A nanobody against a ubiquitin-like domain-containing protein from Chlamydomonadales

An arginine, able to pair its charged tip with an acid while its stem rests against nonpolar groups, projects from a strand of this Chlamydomonadales ubiquitin-like domain-containing protein. The binder is a nanobody, numbered sequentially rather than by an antibody scheme. All structures and binding outcomes here are computed predictions, not measurements.

Target: MDEGESINVRFRHAAGDLGPFAFSEASSVQVLKDKVFAEWPKDGLWSKEPPSQPADVRLIISGKFLDSAKQLKEYKRDMGEVKPDTVVTMLVHIRPQPAPTKQQGTQTPQKQEQKGCGCIIC

Starting nanobody: QVQLQESGGGLVQPGGSLRLSCAASGSISSMYLVGWYRQPPGKQREWVATIFNYGTILYADSVKGRFAISRDNAKNTVYLQMNDLKPEDTAVYYCNALEGSESSWGQGTQVTVSS

Predicted starting complex, target first:
């Protein structure tokens, strides 16, 4: 007998939908962000602006950002009428993280890591 | 806090069109997103469409292909063009804006689709 309340959530992004996935209503919003990050597809439109880390994932319901530290059940009033077979839709925004073209300069250039002896190249 | 005022609602026959406007006090270019929601008679408010400040647009399945959200920064106004209206589109339509962490709502405009 399942006594935990489970909420099915679909995450809607311009590239398409993720889920639905089931979450305990006691799950933190961070758990939802971690799931979206882990499931982010690597092909097609999904690859244009992927999240670099879970913190890049912003979730929106009823016109507000969800706070990562809060539990999903704290947002039940924003979900409309939730029955066991309801799929709640949350909007997903990926924080723009990349600096403009200067990120290319942060890659380690030609100098490689030394192996074991501490020598450095030039 | 931004003030939002919806307009453009009314009575229309099925298959008809309406354009809703959401006028904001001050500049909408600082708003992270603007969205439309609706509350059908006797039901809870539901999401319709959202436009983000970076241009991305998202729609609910029930309106995709029939509704179009757009913005005019010079007029500080967001629009919802509603085409091929159906009786189930009857609702009070609300505009919502998210600026920083502050969520603001308009007063709503009634849309009634009835033959």

Initially, target R12 meets binder W47, L58, Y59 and D61. Binder L33 and F52 cover target I60, while binder Y37, L98, S103 and W105 engage the target loop from S62 to F65. Each variant changes the binder and is compared with the baseline, the best design so far.

1. The L33F+N96K variant is predicted to be far less able to bind. In the baseline, binder L33 in CDR1 rests on target I60, and binder N96 in CDR3 grazes target G63. The variant cannot be placed reliably, so neither change can be singled out, and both are dropped.

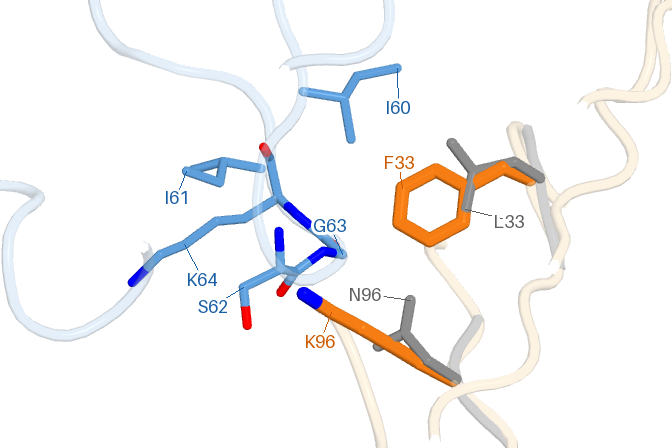
L33F+N96K laid onto the baseline pose near target I60 to K64, with old side chains gray, new ones orange and target residues blue. These views use one predicted model apiece and draw its polar contacts as dashes; the text goes by what most predictions agree on, which may be fewer bonds.

2. L58K seems to hurt predicted binding severely. The CDR2 leucine lies against target R12 and L91, whereas the lysine variant has no dependable pose. A positive charge plausibly suits neither the arginine nor the nonpolar surface beside it. Leucine stays.

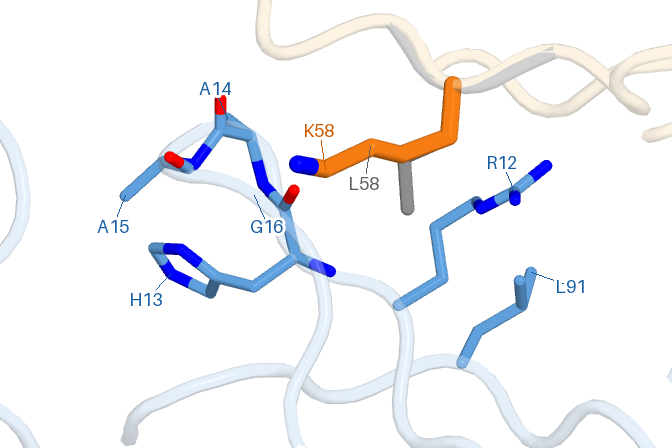
L58K laid onto the baseline pose near target R12, H13, A14 and L91.

3. N96Q amounts to a predicted setback. Like asparagine, glutamine only brushes target G63, but the binder shifts on the target. The extra methylene may be awkward to accommodate beside this loop, though the contacts give no clear cause. The baseline stands.

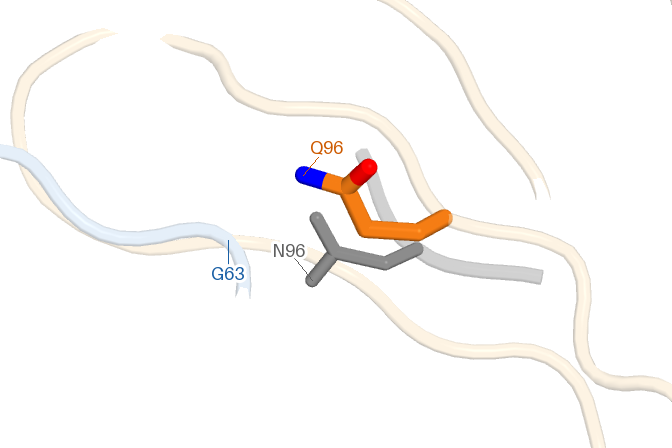
N96Q beside target G63.

4. In terms of modelled binding, T50I+F52L is a large step backward. In the baseline's CDR2, T50 meets target L91 and F52 meets target I60. The pair removes a hydroxyl and an aromatic ring, and no trustworthy pose remains. Both replacements are nonpolar, suggesting that hydrophobicity alone is insufficient here. Neither is kept.

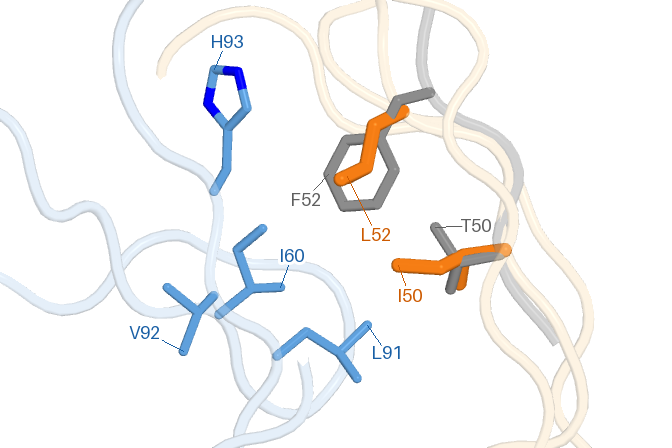
T50I+F52L laid onto the baseline pose near target I60, L91, V92 and H93.

5. Once L58M is made, the binder is expected to grip more loosely. The pose moves, and methionine lies against target H13 instead of R12 and L91. A flexible, unbranched chain apparently substitutes poorly for leucine's compact fork, even without a charge. Leucine is retained.

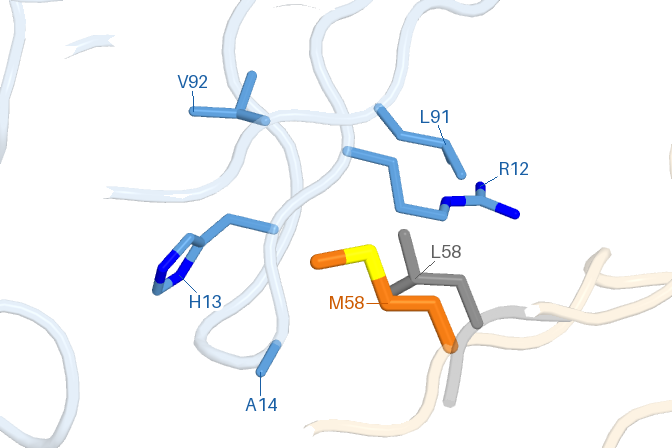
L58M among target R12, H13, A14 and L91.

6. With L33F, predicted affinity improves. Where leucine touches only target I60, phenylalanine also reaches G63 and F65 in a shifted pose, so the ring may help by spanning strand and loop. This also casts suspicion on N96K in the first variant. L33F enters the baseline.

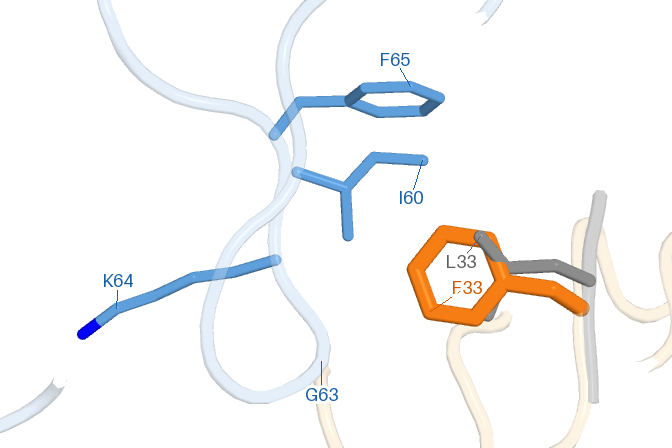
L33F beside target I60, G63, K64 and F65.

7. The Y54D variant is predicted to bind better. The CDR2 tyrosine lies against target H93 and hydrogen-bonds to it. Aspartate keeps the bond, gives up the packing and sits near the like charge of target E49. Elsewhere, binder N96 settles against target G63. A charged hydrogen-bond partner or that closer seating may outweigh the repulsion. Y54D is carried forward.

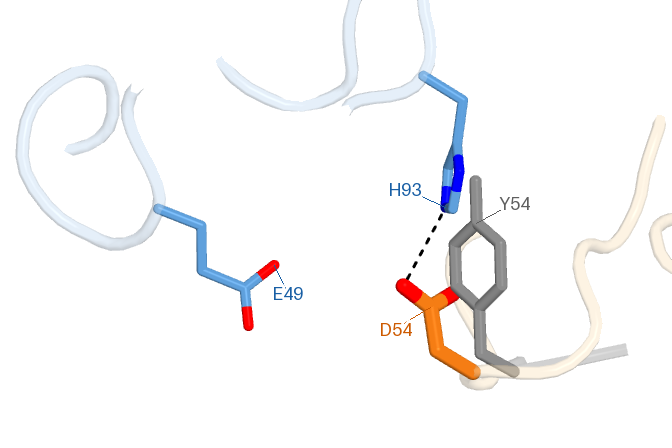
Y54D with target E49 and H93.

8. T50K+L98F appears to damage computed binding badly. Beforehand, binder T50 contacts target L91, and binder L98 in CDR3 contacts target F65; afterward, no reliable arrangement emerges. Either a charge against leucine or added bulk at the loop could be responsible. Both changes are discarded.

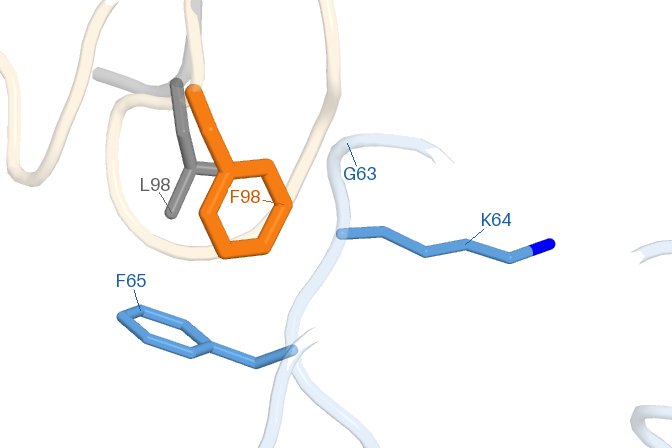
L98F laid onto the baseline pose near target G63, K64 and F65.

9. N96K alone is a major predicted setback. Lysine trades asparagine's packing against target G63 for a hydrogen bond to the backbone of target S62. The pose shifts, and binder E102 meets target K64, but binder S103 loses its bond to the G63 backbone. The long side chain seems to disturb the fit of CDR3, and asparagine stays.

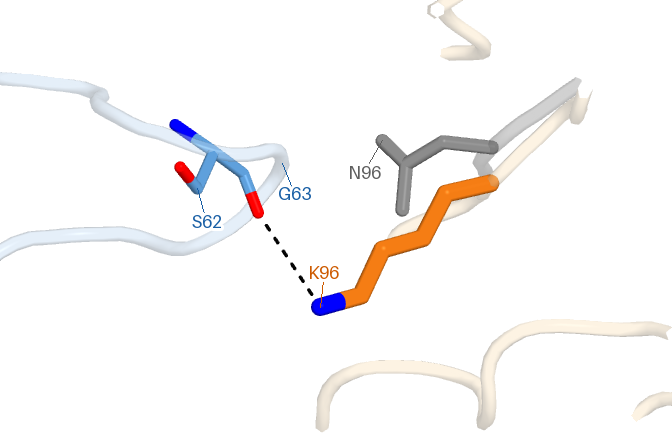
N96K beside target S62 and G63.

10. For predicted binding, N96H falls far behind the baseline. Histidine still rests against target G63 and adds a hydrogen bond to its backbone. However, the bonds from binder S103 to that backbone and from binder Y32 to target H93 disappear. A local gain apparently comes at the expense of the surrounding network, and the change is dropped.

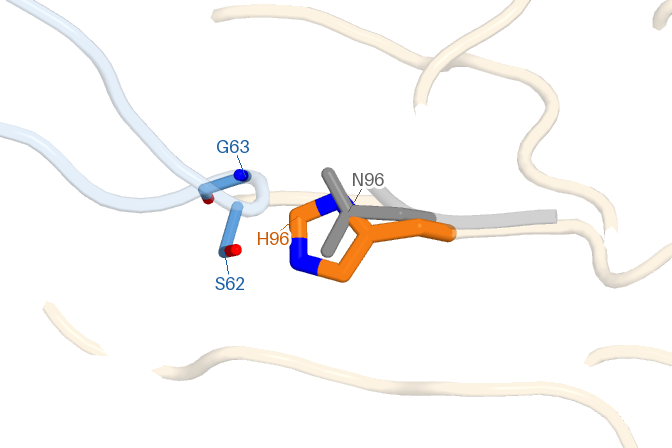
N96H beside target S62 and G63.

11. Once F52R is made, the binder is expected to hold the target far more loosely. Binder F52 now lies across target I60 and H93, while the arginine variant has no credible placement. Putting a flexible cation where a nonpolar ring covered isoleucine is probably costly. Phenylalanine remains.

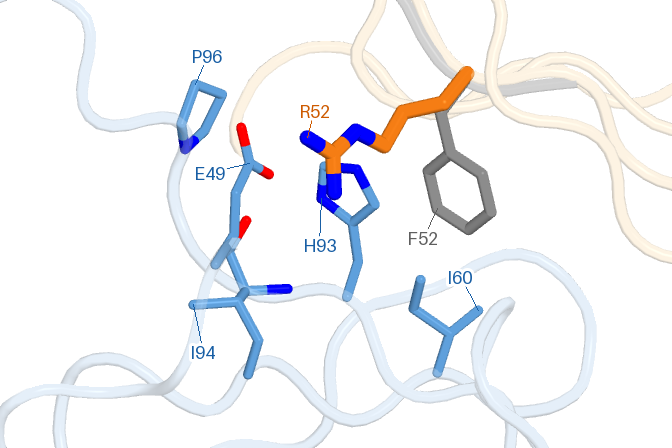
F52R laid onto the baseline pose near target E49, I60 and H93.

12. With F33L+T56P, computed affinity improves. The restored leucine keeps target I60 but gives up G63 and F65, while binder L98 regains contact with target K64. In CDR2, threonine skims target A14 and H93, and proline skims only A14. Proline might stiffen the loop favorably, but the contacts do not explain the gain, and neither change is tested alone on this baseline. Both are carried forward.

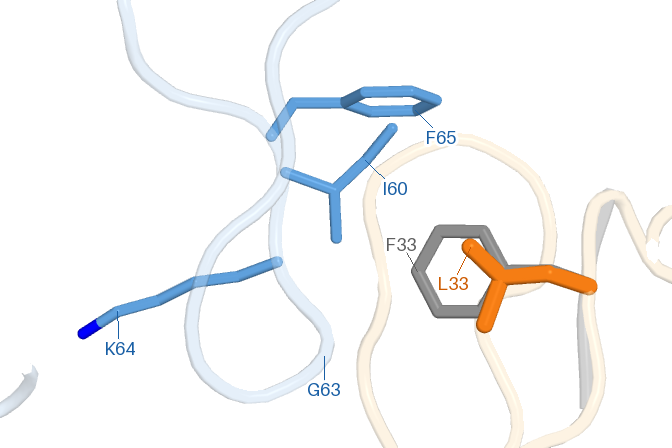
F33L beside target I60, G63, K64 and F65.

13. The L58F variant is predicted to be much less able to bind. Both side chains touch target R12, H13, A14 and L91. Binder F52 gains contact with target L91 and binder D61 forms a salt bridge with target R10, yet binder W47 parts from R12. The larger ring may upset the packing around that arginine. Leucine is kept.

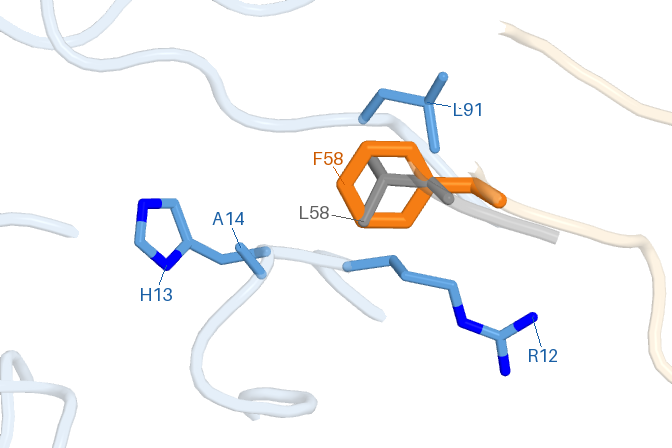
L58F among target R12, H13, A14 and L91.

14. F52W+Y59R seems to weaken modelled binding greatly. Tryptophan keeps target H93 but leaves I60 for V92. Binder residue 59 in CDR2 bonds to target R12 through its backbone, and that bond survives. Binder W105 gains target G63, but binder Y32 loses target F65, and binder D54 loses both its bond to H93 and its proximity to target E49. The bulkier ring may displace its neighbors, although the two changes cannot be separated. Neither is adopted.

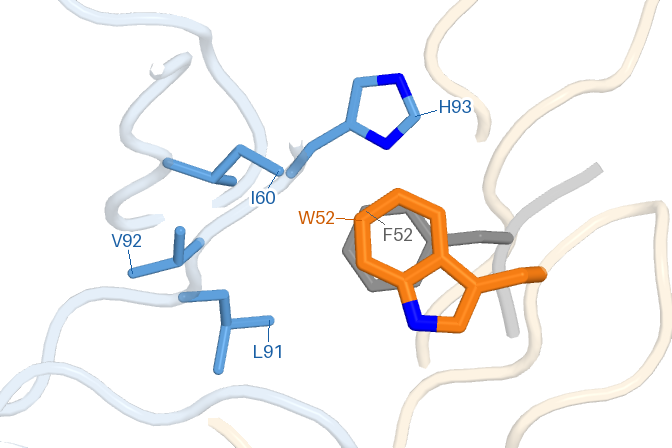
F52W among target I60, L91, V92 and H93.

15. T50N comes out as a predicted setback. Threonine sits against target L91, which asparagine hardly reaches, and a new contact between binder Y32 and target R58 does not compensate. Threonine's methyl-bearing branch probably suits the leucine better than a polar amide does. The baseline is unchanged.

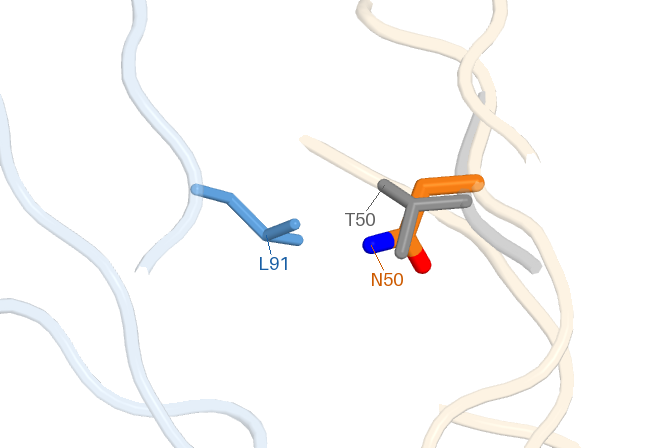
T50N beside target L91.

16. In terms of predicted binding, L98P is a step backward. Leucine spans target G63, K64 and F65. Proline misses K64, and binder S103 loses its hydrogen bond to the G63 backbone. Shorter reach and a constrained backbone may both loosen the fit of CDR3, and leucine stays.

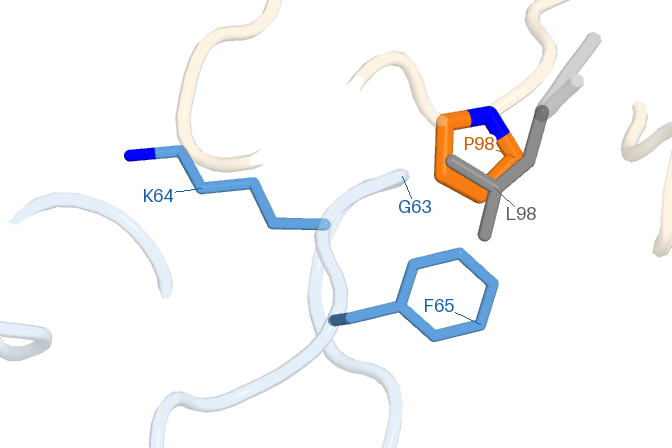
L98P beside target G63, K64 and F65.

The best design overall is variant 12, which differs from the start by Y54D+T56P, since position 33 has returned to leucine. It is predicted to bind far better than the starting nanobody, with a confidently modelled interface.

Final nanobody: QVQLQESGGGLVQPGGSLRLSCAASGSISSMYLVGWYRQPPGKQREWVATIFNDGPILYADSVKGRFAISRDNAKNTVYLQMNDLKPEDTAVYYCNALEGSESSWGQGTQVTVSS

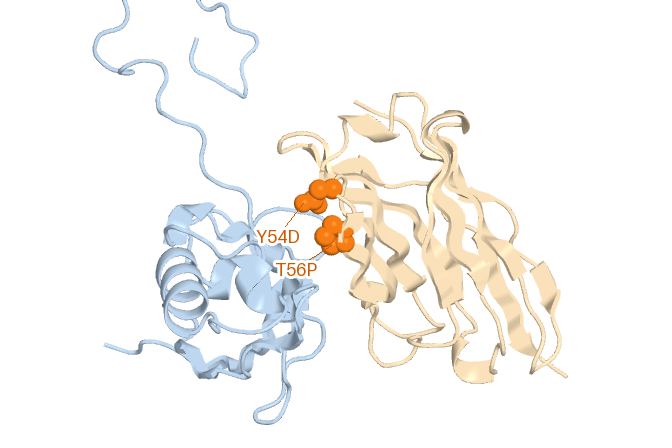
The final complex, with the target pale blue, the binder pale orange and side chains that differ from the start as orange spheres.

The predictions favor closely fitted, uncharged side chains over the target's strands: binder L58 against R12 and L91, T50 against L91, and F52 across I60 and H93. Binder W47, D61 and the Y59 backbone also surround target R12. Aspartate is preferred to tyrosine at binder position 54, where it bonds to target H93. Position 33 accepts leucine or phenylalanine over target I60, with leucine accompanied by P56 faring best.

At the target's S62 to F65 loop, the predictions favor a small asparagine at binder position 96, leucine at 98 and an intact bond from S103 to the target's G63 backbone. Binder Y32, Y37 and W105 also line this loop, though they are never varied. The changes to avoid are added bulk at 96, positive charge at 52 or 58, a longer or aromatic replacement for L58, an amide at 50 and proline at 98. In these models, a new hydrogen bond or salt bridge is a poor bargain when established contacts are lost with it.